The target was the transcription activator GCR1-like domain-containing protein from Dendrothele bispora.

Target sequence: MSKIKIFQIHINRIPVKVWDVYKPLGLGEYPDIQSLWGVWEEGRRIDGIGRSVPLRLIEEKWGNLKNENGKGTFPVWRPRNETSARKTWSNFSFFINEVEKRRRQGKSTQQAIEELEQLRNGKSLNQLYKSLRPKKGPKSTAT

Starting minibinder: SAEAEERLALANFKRAAADTLIWGLLVENEPGNQEIHRDYAQAFRRMSEAFRRLMAARRRLRQ

Co-folded model of the target and the binder:
């Protein structure tokens, strides 16, 4: 059975899509790294349900699931064919990966977050992202 | 307004249903984990309540 049906279903003829509820917010909605990390590790408060499932649990189990006949990666809980959804996820996951990178170096989660906050130096997460992201394309300078 | 109440009730139901769906999948993944079972039961109760509120809001909208 396709795993897509599990994440996009109808309940009493009402369409329910997990991504529409669990998608991360844009970077401007998070006041700091700790709040973004909390959605990943602890869950997010969502009106009507309280604290949601941590996104880490969803992504680790179903983020790159192959379909049941062994061909390619299933379209999973994230809509891979929508540019805005992929950009939103890419921006969110960038900071998750920055925390995880520092943890792989032996630092605690708190130490990793504090280092990123020191780099942020009071600026927005969007500004920090721009300063840390890899340069794009052939317009990048090698000098 | 009755239209606004229906829209809110629908959104709340969709959220509760998505949460119940995810907890149900986690129960299947770790069937012996009592904490996850409790989370699923709570999500299911919230979804049931949200559905009843949605049906009530839709009845009022038809009046």
């Amino acid at each position: 059975m396709s795993k897509i049906k599990i994440f996009q279903i109808h309940i009493n003829r009402i369409p329910v899509k997990v991504w529409d509820v669990y998608k991360p917010l844009g970077l401007g909605e998070y006041p700091d790294i700790q709040s973004l990390w909390g959605v990943w590790e602890e869950g997010r408060r969502i009106d009507g349900i309280g604290r949601s499932v941590p996104l880490r649990l969803i992504e680790e189990k179903w983020g790159n699931l192959k379909n049941e006949n062994g061909k390619g990666t299933f379209p999973v809980w994230r809509p891979r064919n929508e540019t805005s959804a992929r950009k939103t996820w890419s921006n969110f996951s960038f900071f998750i990966n920055e925390v995880e990178k520092r943890r792989r170096q032996g630092k605690s989660t708190q130490q990793a977050i504090e280092e990123l906050e020191q780099l942020r130096n009071g600026k927005s997460l969007n500004q920090l992202y721009k300063s840390l992201r890899p340069k794009k394309g052939p317009k990048s300078t090698a000098t | 307004s009755a239209e606004a109440e229906e829209r809110l009730a629908l959104a709340n139901f969709k959220r509760a249903a998505a949460d119940t769906l995810i907890w149900g999948l986690l129960v299947e993944n770790e069937p012996g984990n009592q904490e996850i079972h409790r989370d699923y039961a709570q999500a299911f109760r919230r979804m049931s309540e949200a559905f009843r509120r949605l049906m009530a809001a839709r009845r009022r909208l038809r009046q």

Every structure and binding outcome here was predicted from a modeled interface rather than measured.

The first trial made A18V/I22L/W23D/F51T in the starting binder, the initial working design. Binder I22 lay among target F7, V18, Y22, V53 and I58, while A18, W23 and F51 touched target V21, V53 and N12, respectively. Computationally, the variant bound far less favorably and was discarded. It had no reliable pose, leaving the cause uncertain, although aspartate would poorly suit a valine neighbor.

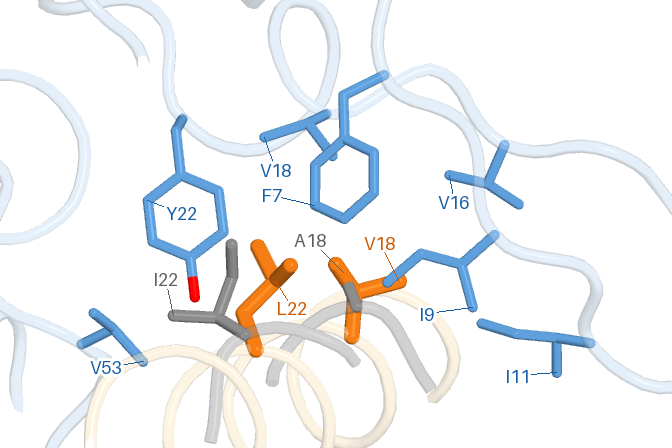
Binder I22L and A18V near target F7, V18 and Y22, with old side chains gray, new ones orange and target residues blue. The close-ups each come from a single predicted structure, whose polar contacts are dashed; some don't hold up in repeat predictions, and the text doesn't count them.

The second trial introduced D19M/L26D/F51H. Binder D19 hydrogen-bonded to target Y22, L26 rested against target V53, K61 and W62, and F51 met target N12. The mutations loosened predicted binding greatly and were dropped. No dependable placement emerged, but burying aspartate beside valine and tryptophan may have been costly.

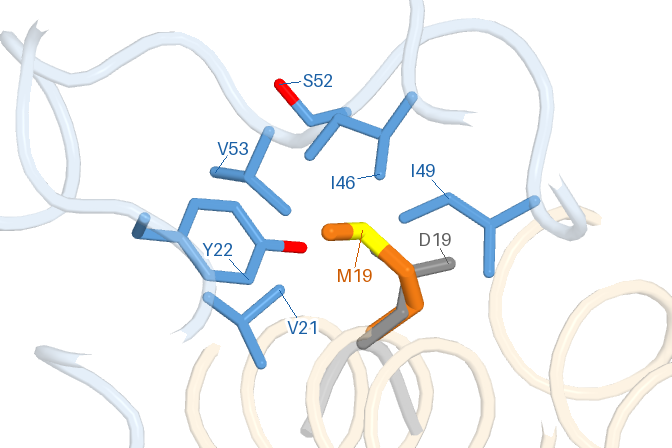
Binder D19M overlaid on the earlier pose, near target Y22 and I49.

Next came N12D/K14S/A17P/R46Y. Binder N12 grazed target D47 and G48, K14 and A17 touched target I14 and V16, and R46 hydrogen-bonded to the target I49 backbone. The set yielded predicted binding about equal to that of the working design, which stayed unchanged. In a shifted pose, binder S14 lost steady contact, P17 met target I11, Y46 met target G50, and D19 hydrogen-bonded to target S52. Gains may have offset losses.

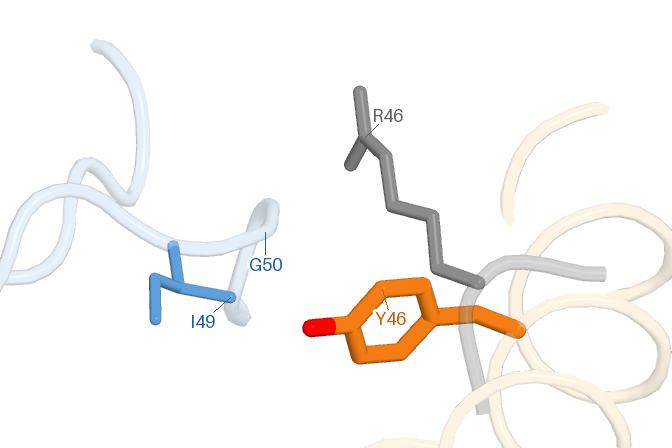
Binder R46Y near target I49 and G50, with the old binder overlaid on the new pose.

The fourth trial combined L10M/F13M/A18Y/N29F. Binder L10 and F13 shared target I14, while A18 touched target V21 and N29 touched target K61. With these mutations, the target was expected to find the binder a far looser partner, and they were dropped. The pose was unresolved; tyrosine may have overfilled the space that alanine occupied.

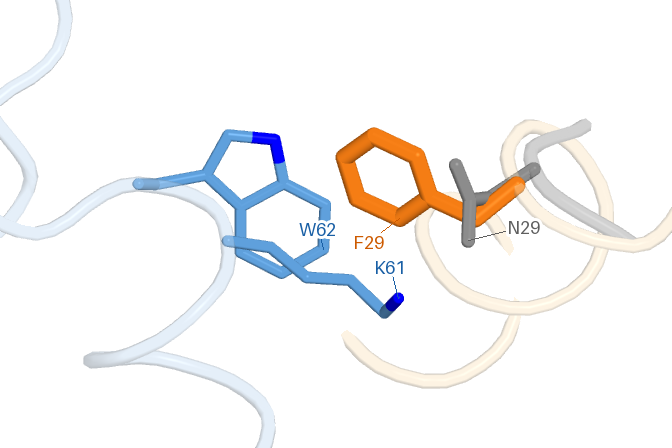
Binder N29F overlaid on the earlier pose, near target K61 and W62.

I22N/R46L/L54Q changed binder I22 in its nonpolar cluster, R46 at the target I49 backbone, and L54, which brushed target I14. In the model, this variant bound less favorably than the working design and was set aside. Its contacts were uncertain, but polar asparagine and the loss of arginine's hydrogen bond were both plausible costs.

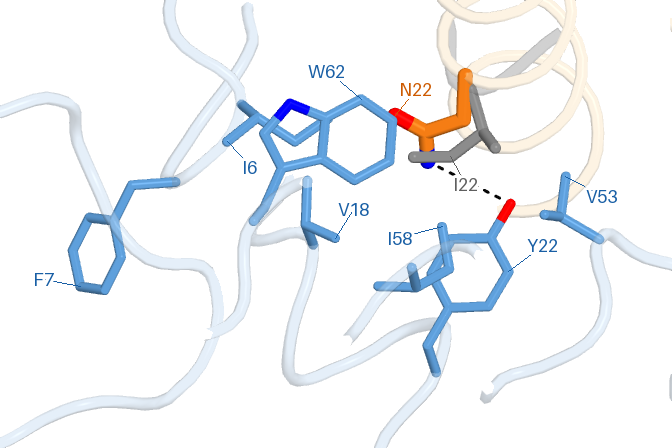
Binder I22N among target F7, V18, Y22, V53 and I58.

The sixth trial, D19Y/L21V/I22R, altered binder D19 beside target Y22, L21 against target F7 and I9, and the neighboring I22. These mutations sharply weakened predicted binding and were not kept. No trustworthy pose resulted, though a long, charged arginine seemed ill suited to the hydrophobic surroundings of binder position 22.

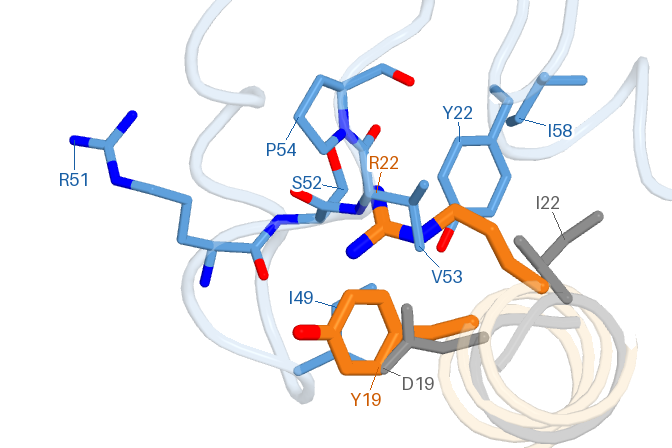
Binder I22R and D19Y overlaid on the earlier pose, near target Y22, I49 and V53.

D19Y/W23K/A56E followed. Binder D19 contacted target Y22 and I49, W23 leaned on target V53, and A56 had no steady partner. The combination yielded a looser predicted binder and was discarded. Binder Y19 lay against target I49 and S52 and hydrogen-bonded to the target R51 backbone, while K23 still reached target V53. Lysine may have covered that valine less well than tryptophan had.

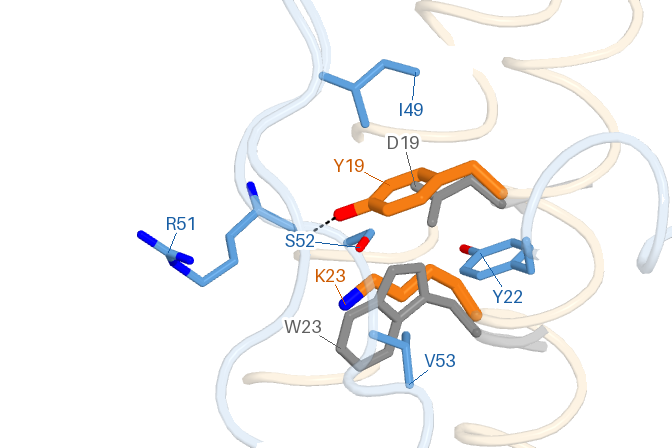
Binder D19Y and W23K near target I49, R51, S52 and V53.

The eighth trial made R15K/A16E/L21P. Binder R15 touched target V21 and I46, A16 skimmed target I49, and L21 met target F7 and I9. The target was predicted to find this a much looser partner, so the working design stood. No clear pose emerged; proline may have cost both leucine's packing and local helix stability.

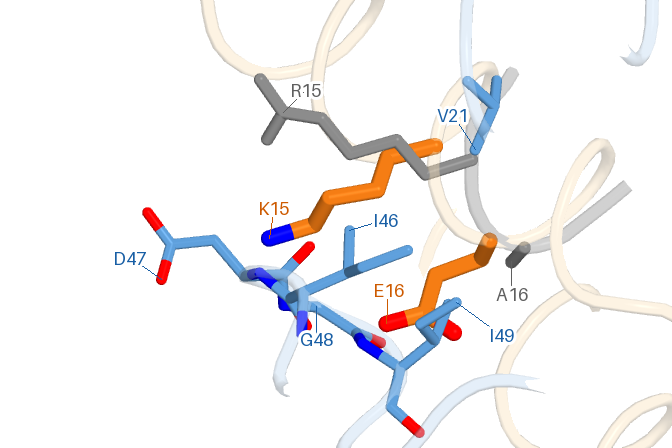
Binder R15K and A16E overlaid on the earlier pose, near target V21, I46 and I49.

F13L/R15K/R58D replaced binder F13 on target I11 and I14, R15 on target V21 and I46, and R58 at the fringe of target I14. Computationally, the variant compared unfavorably with the working design and was dropped. Without a reliable placement, contacts could not explain the decline.

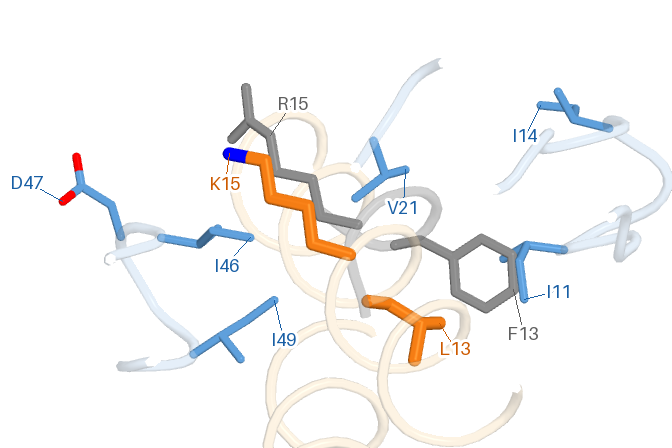
Binder R15K and F13L near target I11, I14, V21 and I46.

The tenth trial brought R15A/I22S/M47E/F51L. Binder R15 lay against target V21 and I46, I22 filled its cluster, M47 grazed target I11, and F51 met target N12. The mutations loosened modeled binding and were left behind. The pose was uncertain, but alanine and serine probably offered less packing surface.

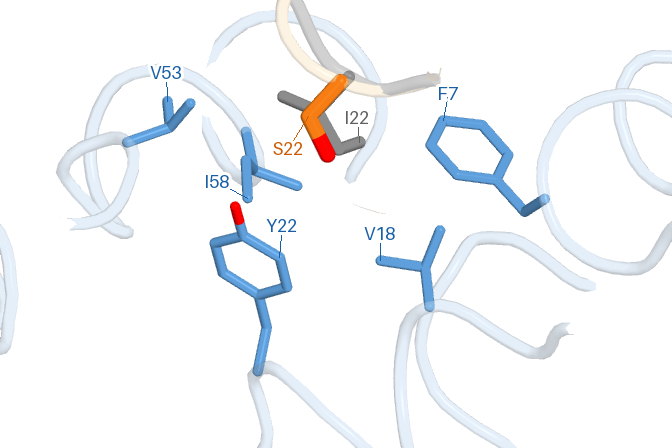
Binder I22S overlaid on the earlier pose, among target F7, V18, Y22, V53 and I58.

K14E/L21I/I22P/R46Q altered binder K14 at target I14, the L21 and I22 pair around target F7, and R46 at target I49. This yielded a far looser predicted binder, which was discarded. It could not be placed reliably; proline, which lacks a backbone hydrogen-bond donor, may have distorted a closely packed helical turn.

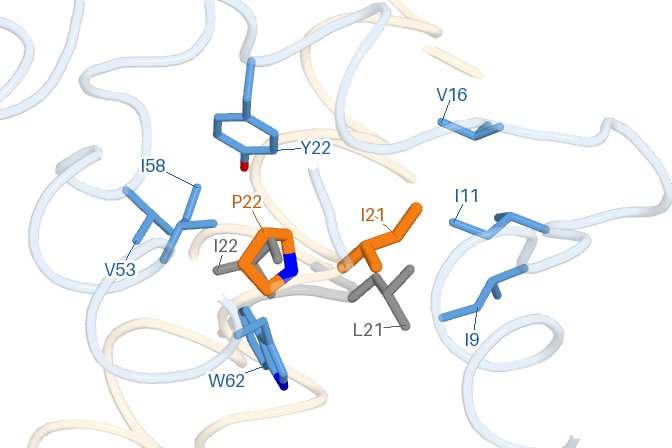
Binder I22P and L21I near target I9, Y22, V53 and W62.

The twelfth trial made D19Y/W23M/A43S/M55Q. Binder D19 hydrogen-bonded to target Y22 and W23 touched target V53, whereas A43 and M55, on the second helix, had no steady partners. The target was expected to find this a tighter partner, and it became the working design. Binder Y19 and M23 both lay against target R51, with Y19 also hydrogen-bonding to its backbone and binder E35 gaining a salt bridge to it. Binder L25 and N29 reached target K61 and L57, while R46 left target I49. Engaging both the hydrocarbon stem and the charged tip of an arginine plausibly helped. D19Y had also appeared in the seventh trial's weaker prediction, so its companions apparently mattered.

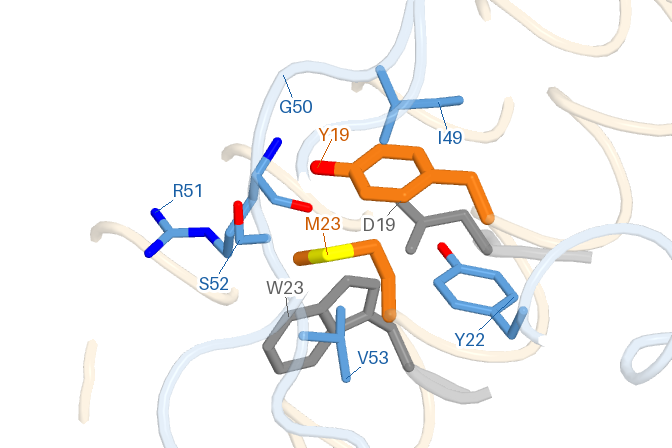
Binder D19Y and W23M near target Y22, I49, R51 and V53.

Y19I/D39E/S48I was built on that design. Binder Y19 engaged target R51, D39 formed a salt bridge with the same arginine, and S48 had no steady contact. In the model, the variant bound far less favorably and was dropped. The pose shifted, binder I19 met target Y22 and S52, and neither E39 nor M23 held target R51. Releasing that arginine was a likely cost, and keeping a negative charge at binder position 39 had not been enough to preserve the bridge.

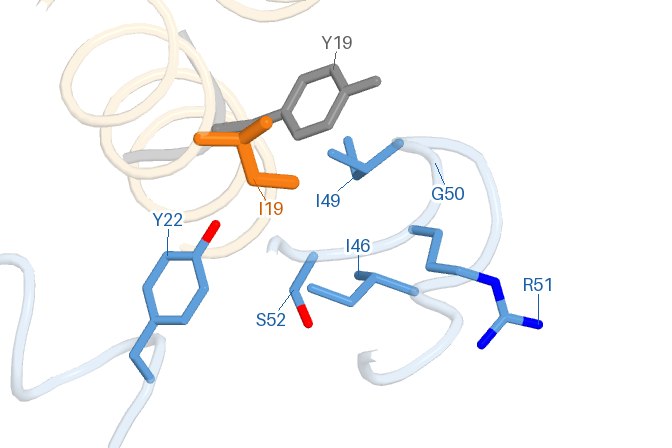
Binder Y19I near target Y22, R51 and S52.

The fourteenth trial introduced N29H/S48N/R58M. Binder N29 touched target L57, S48 lacked a steady partner, and R58 brushed target I14. The mutations greatly tightened predicted binding, and all entered the working design. Binder H29 stayed on target L57, while N48 and M58 made no steady contact. Elsewhere, binder K14 gained target I14, Y19 traded its backbone hydrogen bond for packing against target V21 and I46, and I22 lost target Y22 and W62. Better burial of the tyrosine ring may have helped, but contacts at the mutated sites did not explain so large a gain.

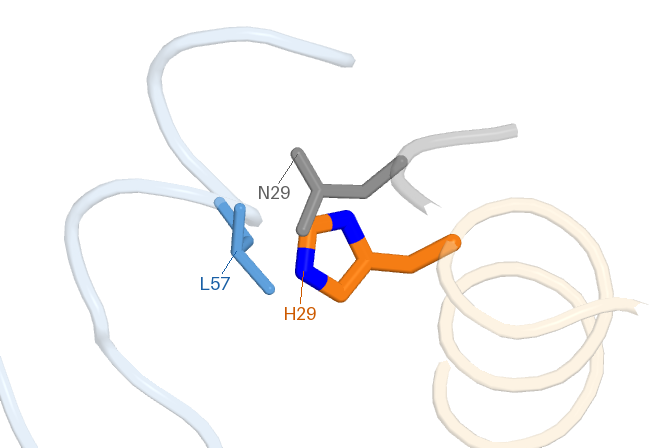
Binder N29H beside target L57.

A18V/L21K/F51Y came next. Binder L21 now nestled among target I9, I11, V16, V18 and W62, with A18 on target V21 and F51 on target N12. The set yielded a much looser predicted binder and was discarded. Binder K21 retained only target W62, binder V18 pressed against target V16, V18 and V21, and Y51 moved to target F7. Binder L10 and K14 also lost target I14. Charged lysine probably suited the hydrophobic pocket poorly, and valine's extra contacts may have reflected crowding.

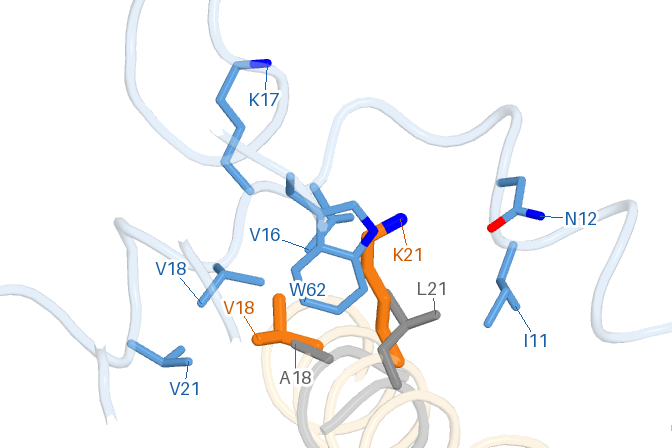
Binder L21K and A18V near target V16, V18, V21 and W62.

The sixteenth trial combined F13Y/Y19Q/F51L. Binder F13 covered target I11 and I14, Y19 spanned target V21, I46, G48 and I49, and F51 met target N12. The target was predicted to find this a looser partner, so the working design stood. Binder Y13 hydrogen-bonded to target N12 and the I11 backbone, and Q19 to the target D47 backbone. However, Q19 lost target V21 and I46, L51 only grazed target N12, and M23 left target R51. New hydrogen bonds, which largely replace bonds to water, may not have repaid the lost packing.

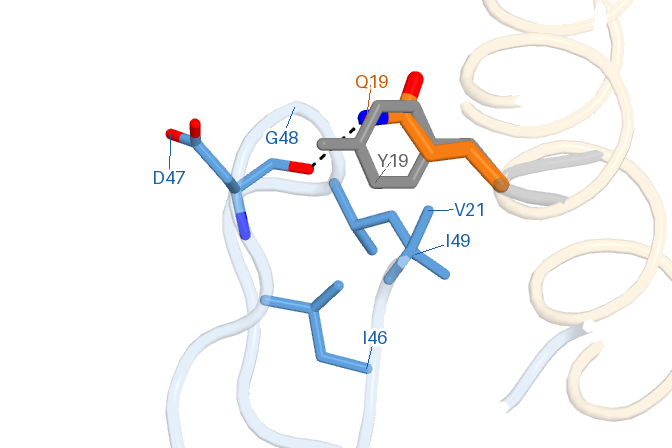
Binder Y19Q near target V21, I46, D47, G48 and I49.

R15H/A18P/L26Y/L54E changed binder R15 and A18 on target V21, L26 on target V53, and L54 at the edge of target I14. Computationally, the variant bound far less favorably and was set aside. No credible pose emerged, though a helical proline or the bulk of tyrosine could have disturbed the fit.

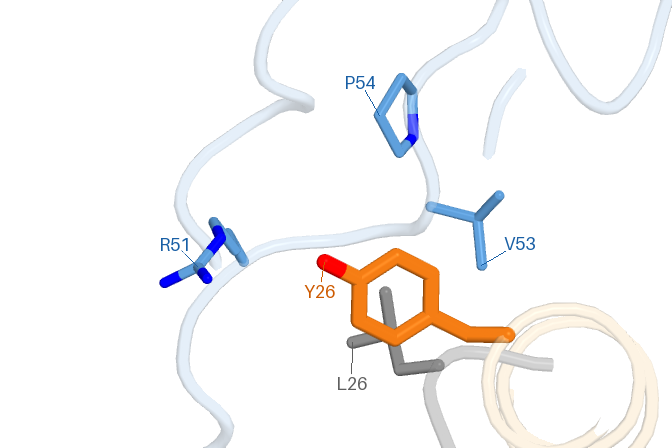
Binder L26Y near target R51, V53 and P54.

The eighteenth trial made H29I/D39Q/F51M. Binder H29 touched target L57, D39 paired with target R51, and F51 met target N12. These mutations greatly loosened predicted binding and were dropped. In a shifted pose, binder I29 met target W62, M51 kept target N12, Q39 had no steady partner, and Y19 lost target V21 and I46. Neutral glutamine's inability to form the salt bridge probably contributed.

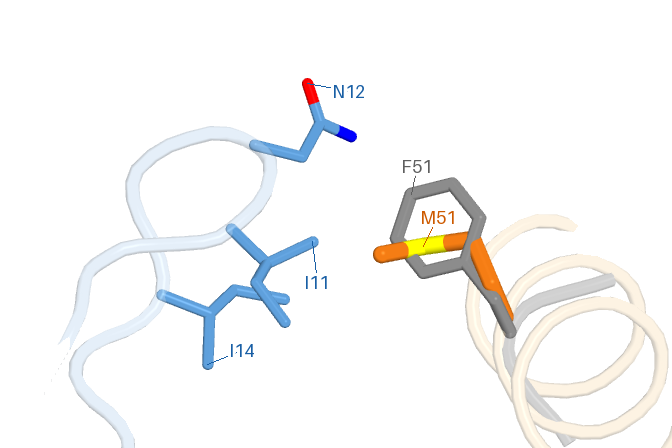
Binder F51M near target I11, N12 and I14, with the old binder overlaid on the new pose.

The best design came from the fourteenth trial. It carried D19Y/W23M/N29H/A43S/S48N/M55Q/R58M, had a confidently modeled interface, and was predicted to bind far more tightly than the start.

Final sequence: SAEAEERLALANFKRAAAYTLIMGLLVEHEPGNQEIHRDYAQSFRRMNEAFRRLQAAMRRLRQ

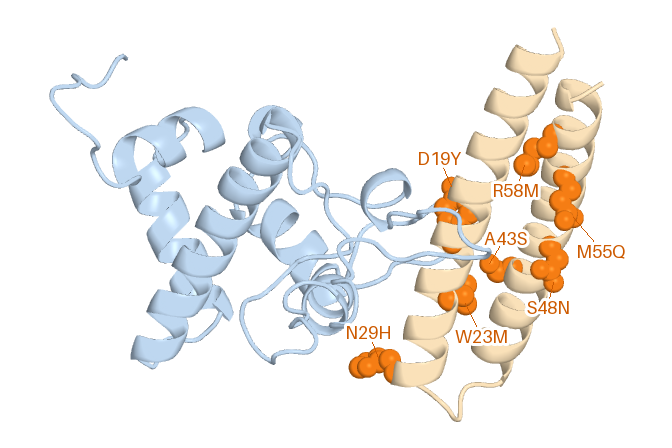
The final complex, with the target pale blue, the binder pale orange and side chains that differ from the start as orange spheres.

Overall, the predictions favored a largely hydrophobic face on the binder's first helix. At its center, aliphatic L21, I22, L25 and L26 covered a surface that included target I9, V18, V53, I58 and W62. Small A17 and A18 fitted against target V16 and V21, while L10 and F13 covered target I14. The favored design placed aromatic Y19 against target V21, I46 and I49, and flexible, nonpolar M23 against target I49 and R51. Around these, acidic D39 and E28 paired with target R51 and K61, H29 met target L57, and M47 and F51 touched target I11 and N12.

The predictions disfavored sets that put charge or proline at binder position 21, replaced I22 or L26, enlarged A18, exchanged Y19 for isoleucine or glutamine, or gave up the D39 salt bridge. Proline was tolerated only in the set that placed it at binder position 17. Because every trial changed several residues together, each of these preferences remained an inference.